User: What surface does this minibinder cover on its target, a STAS/SEC14 domain-containing protein from Nitriliruptor sp.?

Target: MEGTSMMRRLEKSHDKVIGYSLSGEVTDDEYTQLASELRDEIAKHDAIRVLFRLSDLKLSSFFTALDERLSFLRENRDDVERVAVVTDDTATQLLSKAAQAGPVELQTFSSDDESKAWAWLE

Starting binder: SLEERLRELNRKMDEAEREVQEYVRRTFERAEEEPTEETAEKVKKAFKLAALLRRLRPFLIEQLLNQ

The predicted pose of the binder on its target:
Amino acid sequence: MEGTSMMRRLEKSHDKVIGYSLSGEVTDDEYTQLASELRDEIAKHDAIRVLFRLSDLKLSSFFTALDERLSFLRENRDDVERVAVVTDDTATQLLSKAAQAGPVELQTFSSDDESKAWAWLE
Amino acid sequence: SLEERLRELNRKMDEAEREVQEYVRRTFERAEEEPTEETAEKVKKAFKLAALLRRLRPFLIEQLLNQ
């Protein structure tokens, strides 16, 4: 069972529409890799649209490196056009709803509506 | 206008904080009713969420002001 990533790029990713699955305890190294991949996509496409599929995501590791996470968002705010958050978990739904108060166009979808999330990013 | 956008941001964040506090209360009640590892983990997650929201508001205001 070793080698199973808690962060994985989704196969439907194409052009500037990039998807990721985040589950369980995503490590700081995995968040760093995610940021690196998103920067590469921004460099290729000028701007990107991102889907995050969240399943049983633990907030502990995200919180411990919060300043670094916020620095990434601060540095790239104009280069992310849309964010779709796909989640059935109440805590991440509430976090996503709060994030909608900001300037980035963000929508939350249930797992049953993931296809609508992909369509909204197209 | 910028003033209108800031008022709307703060209104949405006030609502989000109220919803999160209610969620914190409900997870505590559930853990008292059924003390399991799962309910305890939900309480921990609810507290982490509340802490994240306290950091999120000033960050979102900063992003709005820098558009």
């Amino acid at each position: 069972m070793e080698g199973t990533s808690m962060m994985r790029r989704l196969e439907k990713s194409h052009d500037k529409v990039i998807g990721y699955s985040l589950s369980g305890e995503v490590t700081d190294d995995e968040y760093t890799q995610l940021a690196s991949e998103l920067r590469d996509e921004i460099a290729k496409h000028d701007a990107i649209r991102v889907l995050f599929r969240l399943s049983d995501l633990k907030l502990s590791s995200f919180f411990t490196a919060l300043d670094e996470r916020l620095s990434f968002l601060r540095e790239n705010r104009d280069d992310v056009e849309r964010v779709a958050v796909v989640t059935d978990d109440t805590a991440t739904q509430l976090l996503s709803k709060a994030a909608q108060a900001g300037p980035v166009e963000l929508q939350t979808f249930s797992s049953d509506d993931e296809s609508k999330a992909w369509a909204w990013l197209e | 206008s910028l003033e209108e956008r800031l008022r709307e941001l703060n209104r949405k964040m006030d609502e989000a904080e109220r919803e999160v506090q209610e969620y914190v209360r409900r997870t505590f009640e559930r853990a008292e009713e059924e003390p399991t590892e799962e309910t305890a983990e939900k309480v921990k997650k609810a507290f982490k969420l509340a802490a994240l929201l306290r950091r999120l508001r000033p960050f979102l205001i900063e992003q709005l002001l820098n558009q």

Reply: It covers a mostly helical, largely nonpolar surface. Binder helix 1 follows the target from T90 to A101. Helix 2 also meets that stretch and crosses target L59, F62, F63, L66 and L70. Target D67, R74, D89 and K97 supply salt bridges. All structures and binding effects here are model predictions, so experiments might show otherwise.

User: The first trial is A51→I/L56→A in binder helix 2, where A51 meets target F63 and L56 meets target A98. What is the expected effect?

Reply: Binding is expected to diminish greatly, so the starting design remains the current lead. The variant cannot be placed reliably. Crowding at 51 or a cavity at 56 could be responsible.

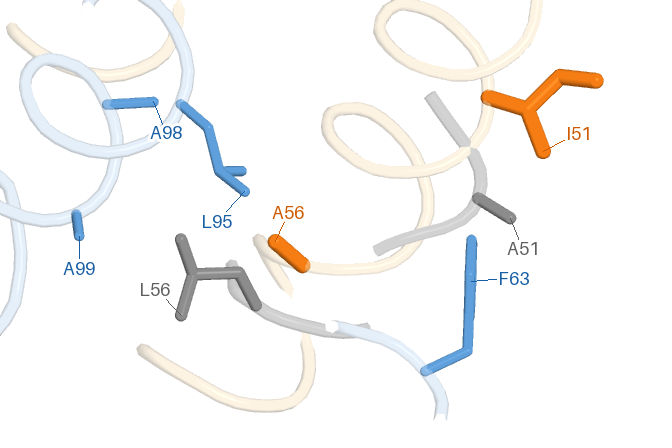
A51→I/L56→A near target F63 and A98, with old side chains gray, new ones orange and target residues blue. Dashes in these pictures mark polar contacts in a single prediction; only those that persist from model to model count as bonds in the text.

User: Binder L9 touches target A101, and N66 makes a backbone hydrogen bond with target R77. Would I regret ordering L9→E/N66→L?

Reply: Probably; predicted binding gets far worse. Both new residues only graze those partners, and binder K12, L53 and E62 lose packing. The interface may be loosening at both ends.

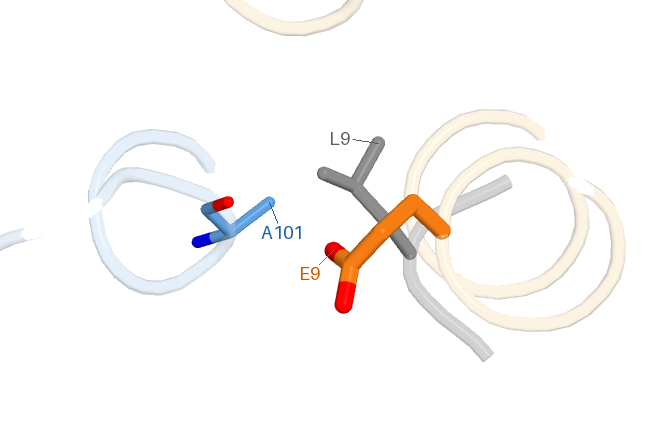
L9→E beside target A101.

User: Binder K12 and L60 both meet target A101, and L60 also meets G102. Does K12→Q/L60→K gain or lose affinity?

Reply: It loses predicted affinity. Q12 has no lasting contact, while K60 hydrogen-bonds to the target backbone at A98 and Q100. The binder shifts, and its L9 and M13 lose their contacts, which may outweigh the new bonds.

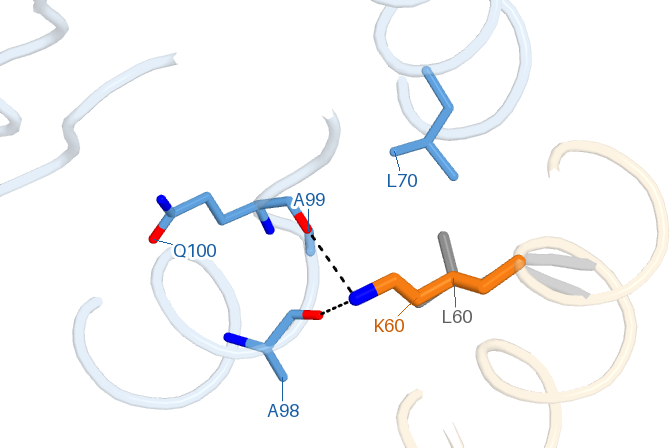
L60→K near target A98 and Q100, with the old binder overlaid on the new pose.

User: Binder L56 rests against target A98. Does L56→E alone help or hurt?

Reply: It hurts badly in the prediction. E56 finds no stable partner, and binder K45, A51 and R55 lose interactions. A carboxylate is probably costly to bury against this nonpolar patch.

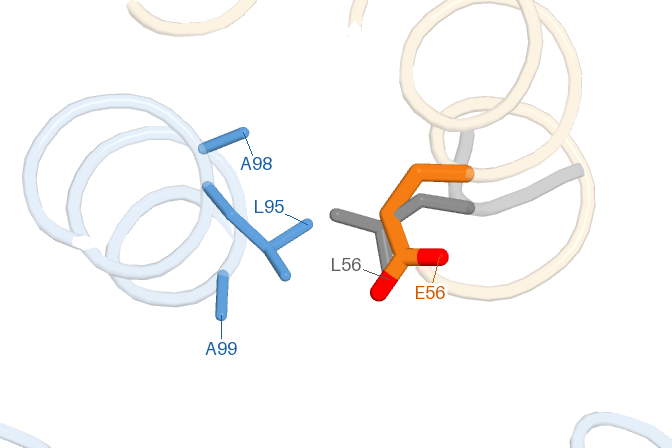
L56→E near target L95, A98 and A99.

User: Binder L60 covers target A101 and G102. Does L60→I damage the interface?

Reply: Yes, predicted binding suffers greatly. I60 keeps the same partners, while binder L9 loses its contact and Q63 gains some. These contacts don't explain so large a drop, though isoleucine's branch near the backbone may fit poorly.

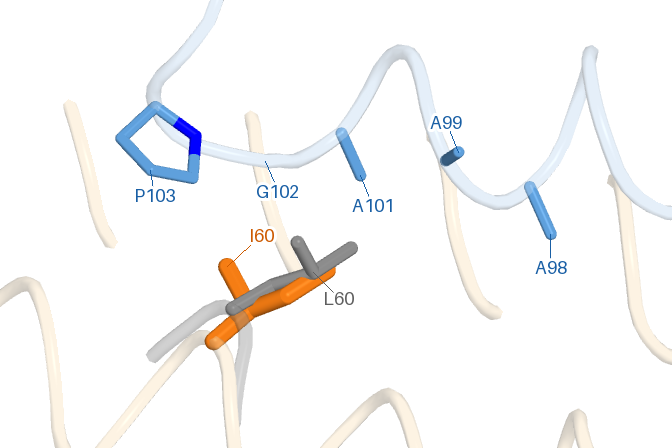
L60→I beside target A101 and G102.

User: Binder A51 touches target F63, and Q63 touches target P103. Does A51→L/Q63→R outperform the current lead?

Reply: No, it is predicted to underperform. L51 retains target F63, and R63 retains P103 while reaching target R77 and hydrogen-bonding to its backbone. The contacts leave the decline unexplained.

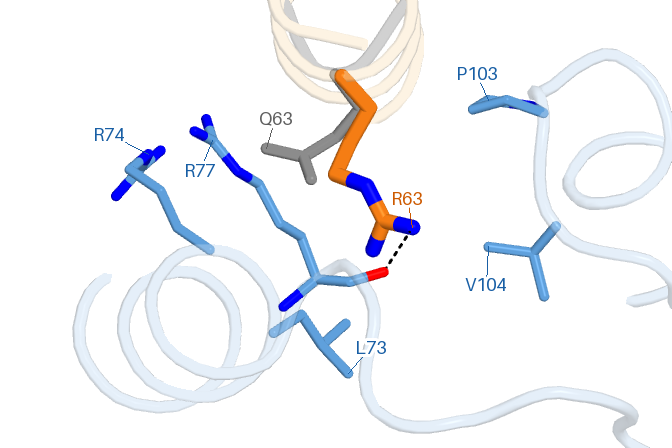
Q63→R near target R77 and P103.

User: Binder L9 lies against target A101, while L64 just brushes target P103. What should I expect from L9→M/L64→F?

Reply: Binding is expected to stay about the same, so neither substitution is kept. M9 preserves the contact, and F64 settles against target G102 and P103. Extra packing on this loop may be worth little.

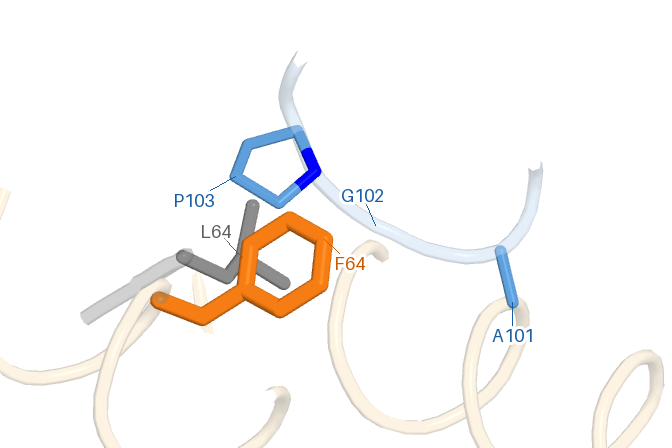
L64→F beside target G102 and P103.

User: Binder L49 sits among target A91, L94 and L95. Is L49→W an order I'd regret?

Reply: Probably; modelled binding is far worse, and no dependable binding arrangement emerges. Tryptophan is likely too large for a space that accommodates leucine.

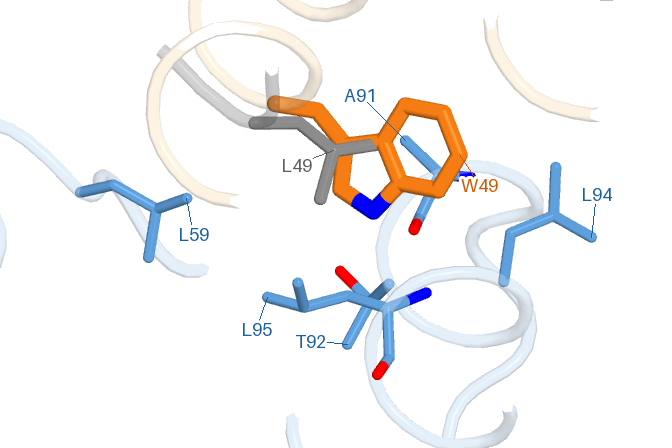
L49→W among target A91, L94 and L95.

User: A16 in binder helix 1 touches target A98, and Q63 in helix 2 touches target P103. Does affinity rise or fall with A16→V/Q63→M?

Reply: Predicted affinity rises, and this becomes the current lead. V16 adds target K97. M63 lies along target L73, R74, R77 and P103, with a backbone hydrogen bond to R77. Better nonpolar coverage, perhaps including the carbon stems of lysine and arginine, seems to outweigh packing lost elsewhere. Neither substitution can be credited alone.

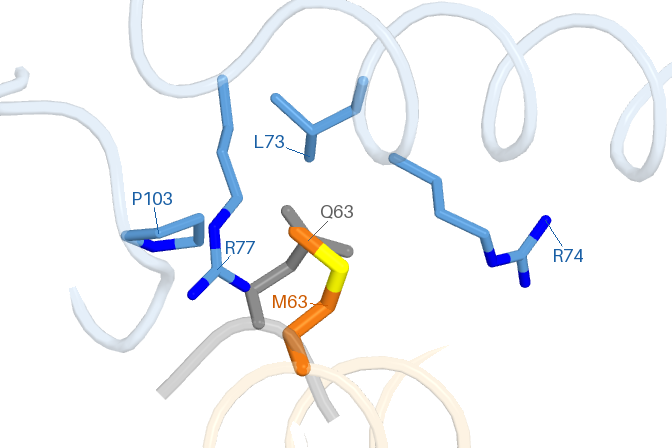
Q63→M among target L73, R74, R77 and P103.

User: In this lead, L49 contacts target A91, L94 and L95, and L53 skims target A98. Does L49→F/L53→D help or hurt?

Reply: It hurts predicted binding severely, leaving the binder's placement uncertain. Phenylalanine may crowd the site, as suspected for tryptophan, and aspartate brings charge toward a nonpolar surface. Either could be responsible.

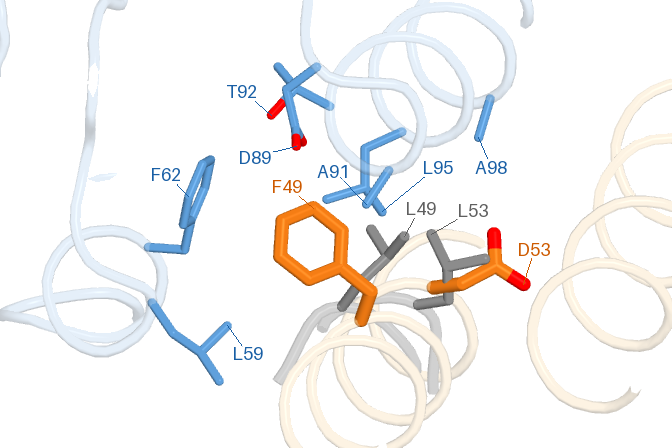
L49→F/L53→D near target A91, L95 and A98.

User: Binder K45 forms a salt bridge with target D89, hydrogen-bonds to the target's L57 backbone, and touches its L59 and A91. Does K45→E harm the interface?

Reply: No, binding is predicted to hold, though the substitution isn't carried forward. E45 hydrogen-bonds to the backbone of target L59, and binder K42 takes over the bridge to D89. That neighbor probably cushions the charge reversal.

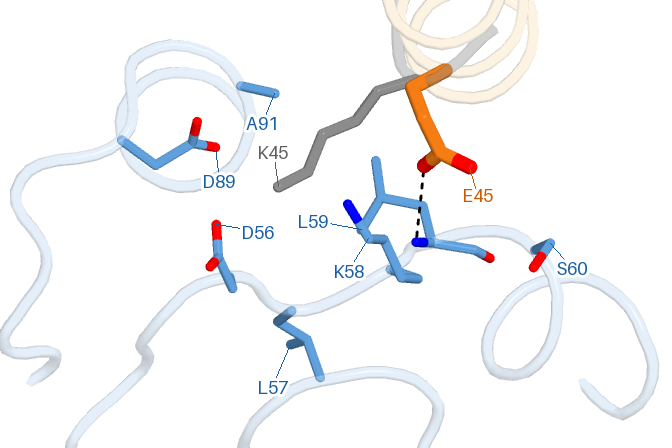
K45→E near target L57, L59 and D89.

User: Binder E19 lies against target L94 and K97, forming a salt bridge with the lysine. Does E19→W beat the current lead?

Reply: No, its computed binding falls far short. W19 touches both residues, but the bridge disappears, as does the one from binder E15 to K97. Packing apparently cannot replace charge pairing here.

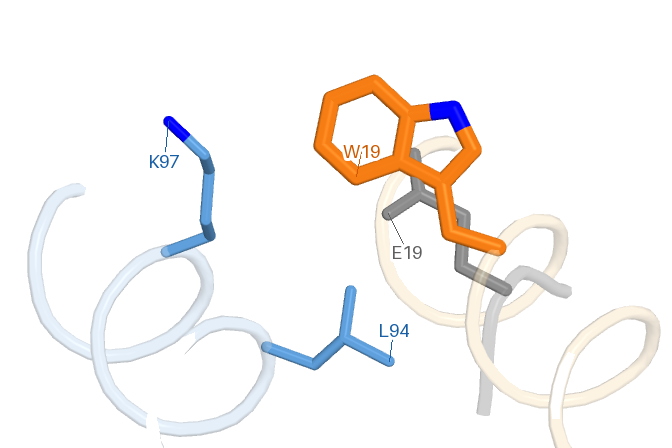
E19→W beside target L94 and K97.

User: Binder L52 nestles among target L59, F62, F63 and L66. What effect is expected from L52→M?

Reply: Essentially none is expected, and the lead keeps leucine. M52 reaches the same residues, suggesting that this cluster accepts a flexible nonpolar chain of similar size.

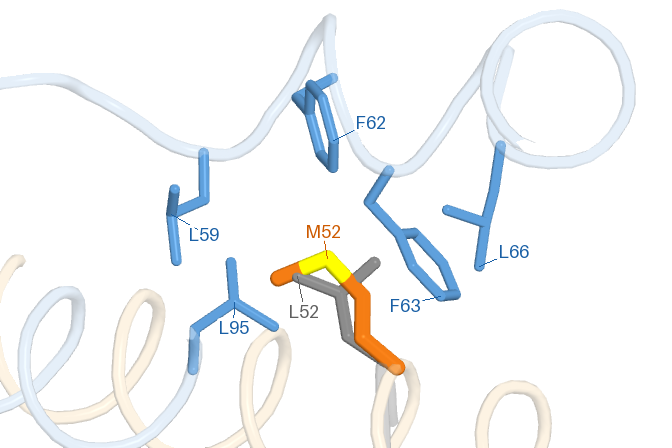
L52→M among target L59, F62, F63 and L66.

User: Binder K48 touches target S60, and L56 touches target A98. Would I regret K48→M/L56→N?

Reply: Probably; predicted binding drops sharply. M48 reaches target L59 and F63, but N56 only grazes target D67 and L70, and binder E19, K45 and A51 lose contacts. Given L56→E, the polar residue at 56 is the likelier cause, although this trial doesn't isolate it.

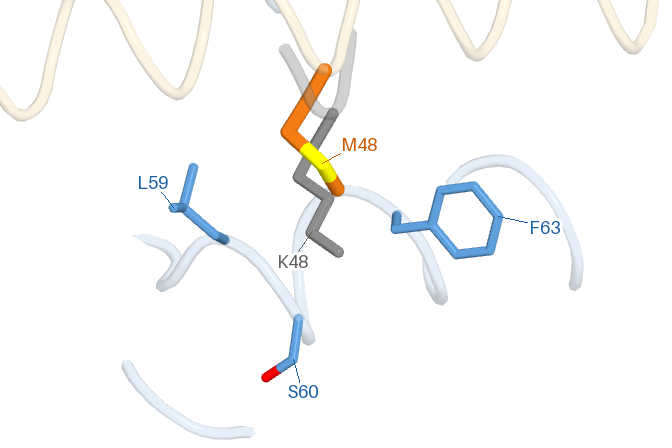
K48→M near target L59, S60 and F63.

User: Binder R55 leans on target L66 and forms a salt bridge with target D67. Does R55→I gain or lose affinity?

Reply: It is predicted to lose a great deal, with no trustworthy bound position. Isoleucine lacks arginine's reach and charge, so the pairing with D67 may help locate the helix.

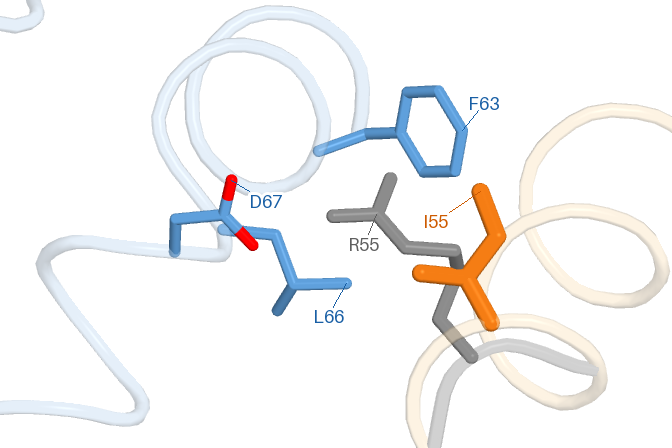
R55→I near target F63, L66 and D67, with the variant overlaid on the earlier pose.

User: Binder M13 meets target A98, and L52 meets target L59, F62, F63 and L66. Does M13→F/L52→M help or hurt?

Reply: It hurts modelled binding. F13 adds target A101, which binder L60 loses. M52 trades target L59 for L95, and binder A51 leaves target F63. Since L52→M alone is about neutral, the ring at 13, or the combination, probably disturbs the fit.

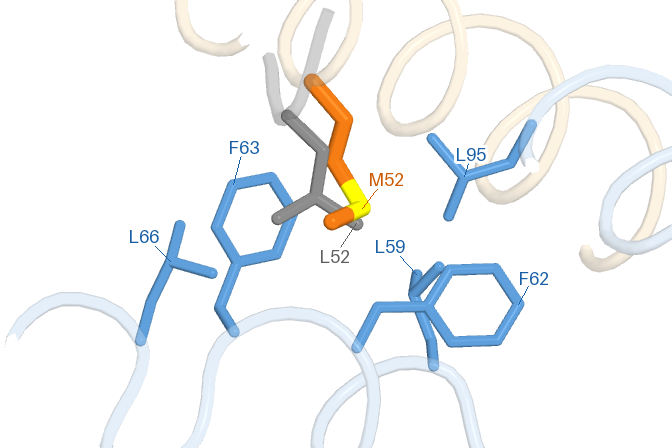
L52→M near target L59, F62, F63, L66 and L95.

User: Binder L52 occupies that same cluster, and L60 touches target A101. Does L52→K/L60→V damage the interface?

Reply: Yes, binding is expected to suffer heavily. The binder sits differently, and neither new residue keeps a consistent contact. Lysine likely resists burial in the cluster, while valine shares the early branching of isoleucine, already unfavorable at 60.

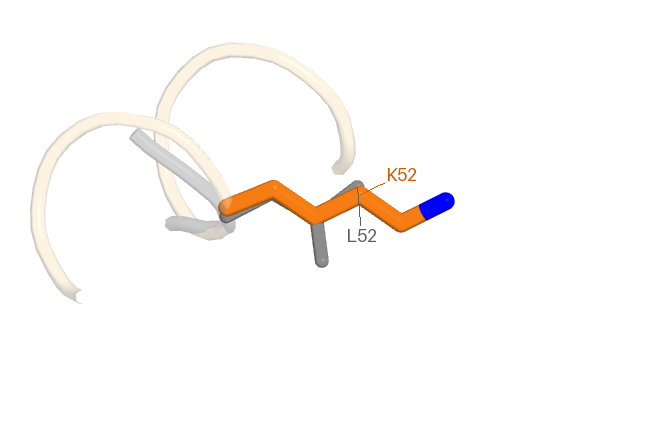
L52→K with the old binder overlaid on the new pose and no target residue close enough to draw.

User: Binder L53 makes only glancing contact with target A98. Does L53→Y outperform the current lead?

Reply: No, it is predicted to do far worse, and no convincing complex emerges. A light contact need not mean spare room, and the tyrosine ring may not fit.

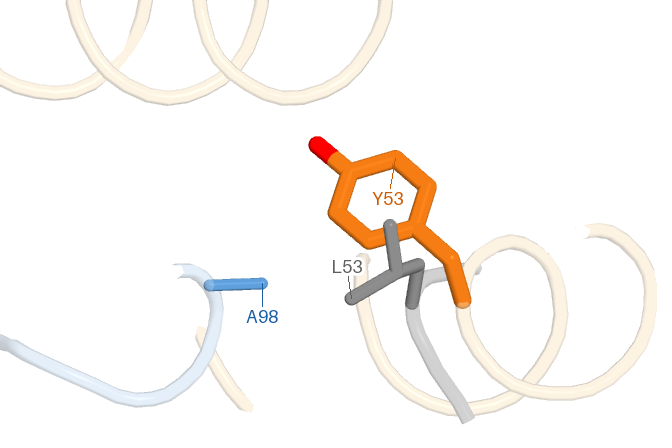
L53→Y beside target A98.

User: K48 in binder helix 2 rests on target S60. What is the expected effect of K48→I?

Reply: It is expected to enhance binding, and the variant becomes the current lead. I48 keeps target S60 and adds L59 and F63, probably extending the nonpolar patch around binder L52. Methionine also reaches L59 and F63, which supports suspecting N56 in the earlier pair.

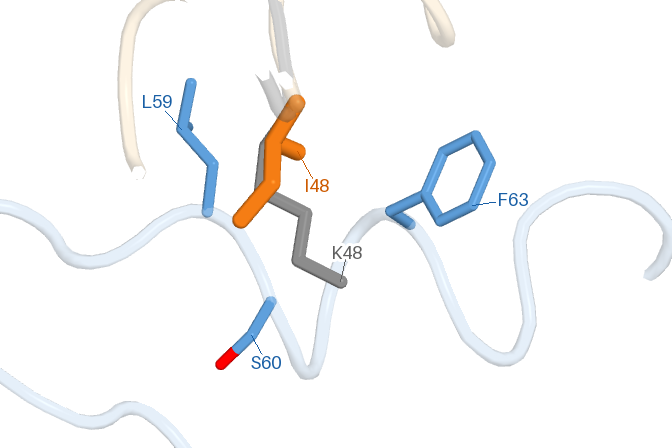
K48→I against target L59, S60 and F63.

User: Which design is best overall?

Reply: The one carrying A16→V/K48→I/Q63→M. It is predicted to bind far better than the starting design, with a confidently modelled interface.

Its sequence: SLEERLRELNRKMDEVEREVQEYVRRTFERAEEEPTEETAEKVKKAFILAALLRRLRPFLIEMLLNQ

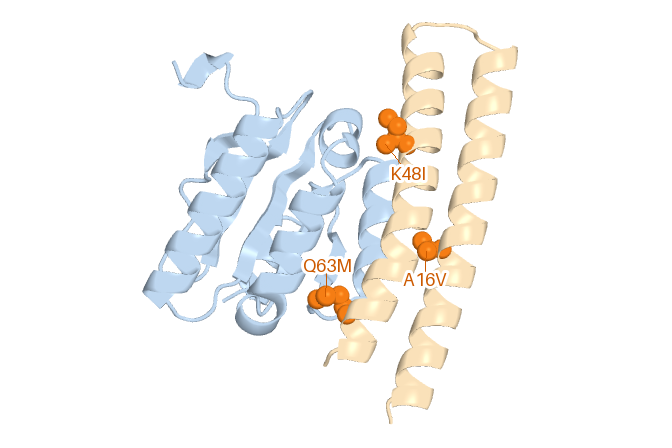
The final complex, with the target pale blue, the binder pale orange and the substituted side chains as orange spheres.

User: What does this target want from a binder?

Reply: The predictions favor a nonpolar core on helix 2: leucine at 49 against target A91, L94 and L95, leucine or methionine at 52 against target F62 and F63, and leucines at 53, 56 and 60 along target A98 to G102. They favor extending that core with isoleucine at 48, and with valine at 16 and methionine at 63 taken together.

Around the core, they favor charge pairing, with binder R55 facing target D67 and binder E15 and E19 facing target K97. Binder K45 is more negotiable, apparently because K42 can stand in.

They argue against charge at binder position 56, large aromatic rings at 19, 49 or 53, and isoleucine at 55 or 60. Charge at 52, 53 or 60 also looks unfavorable, though that evidence comes only from paired substitutions.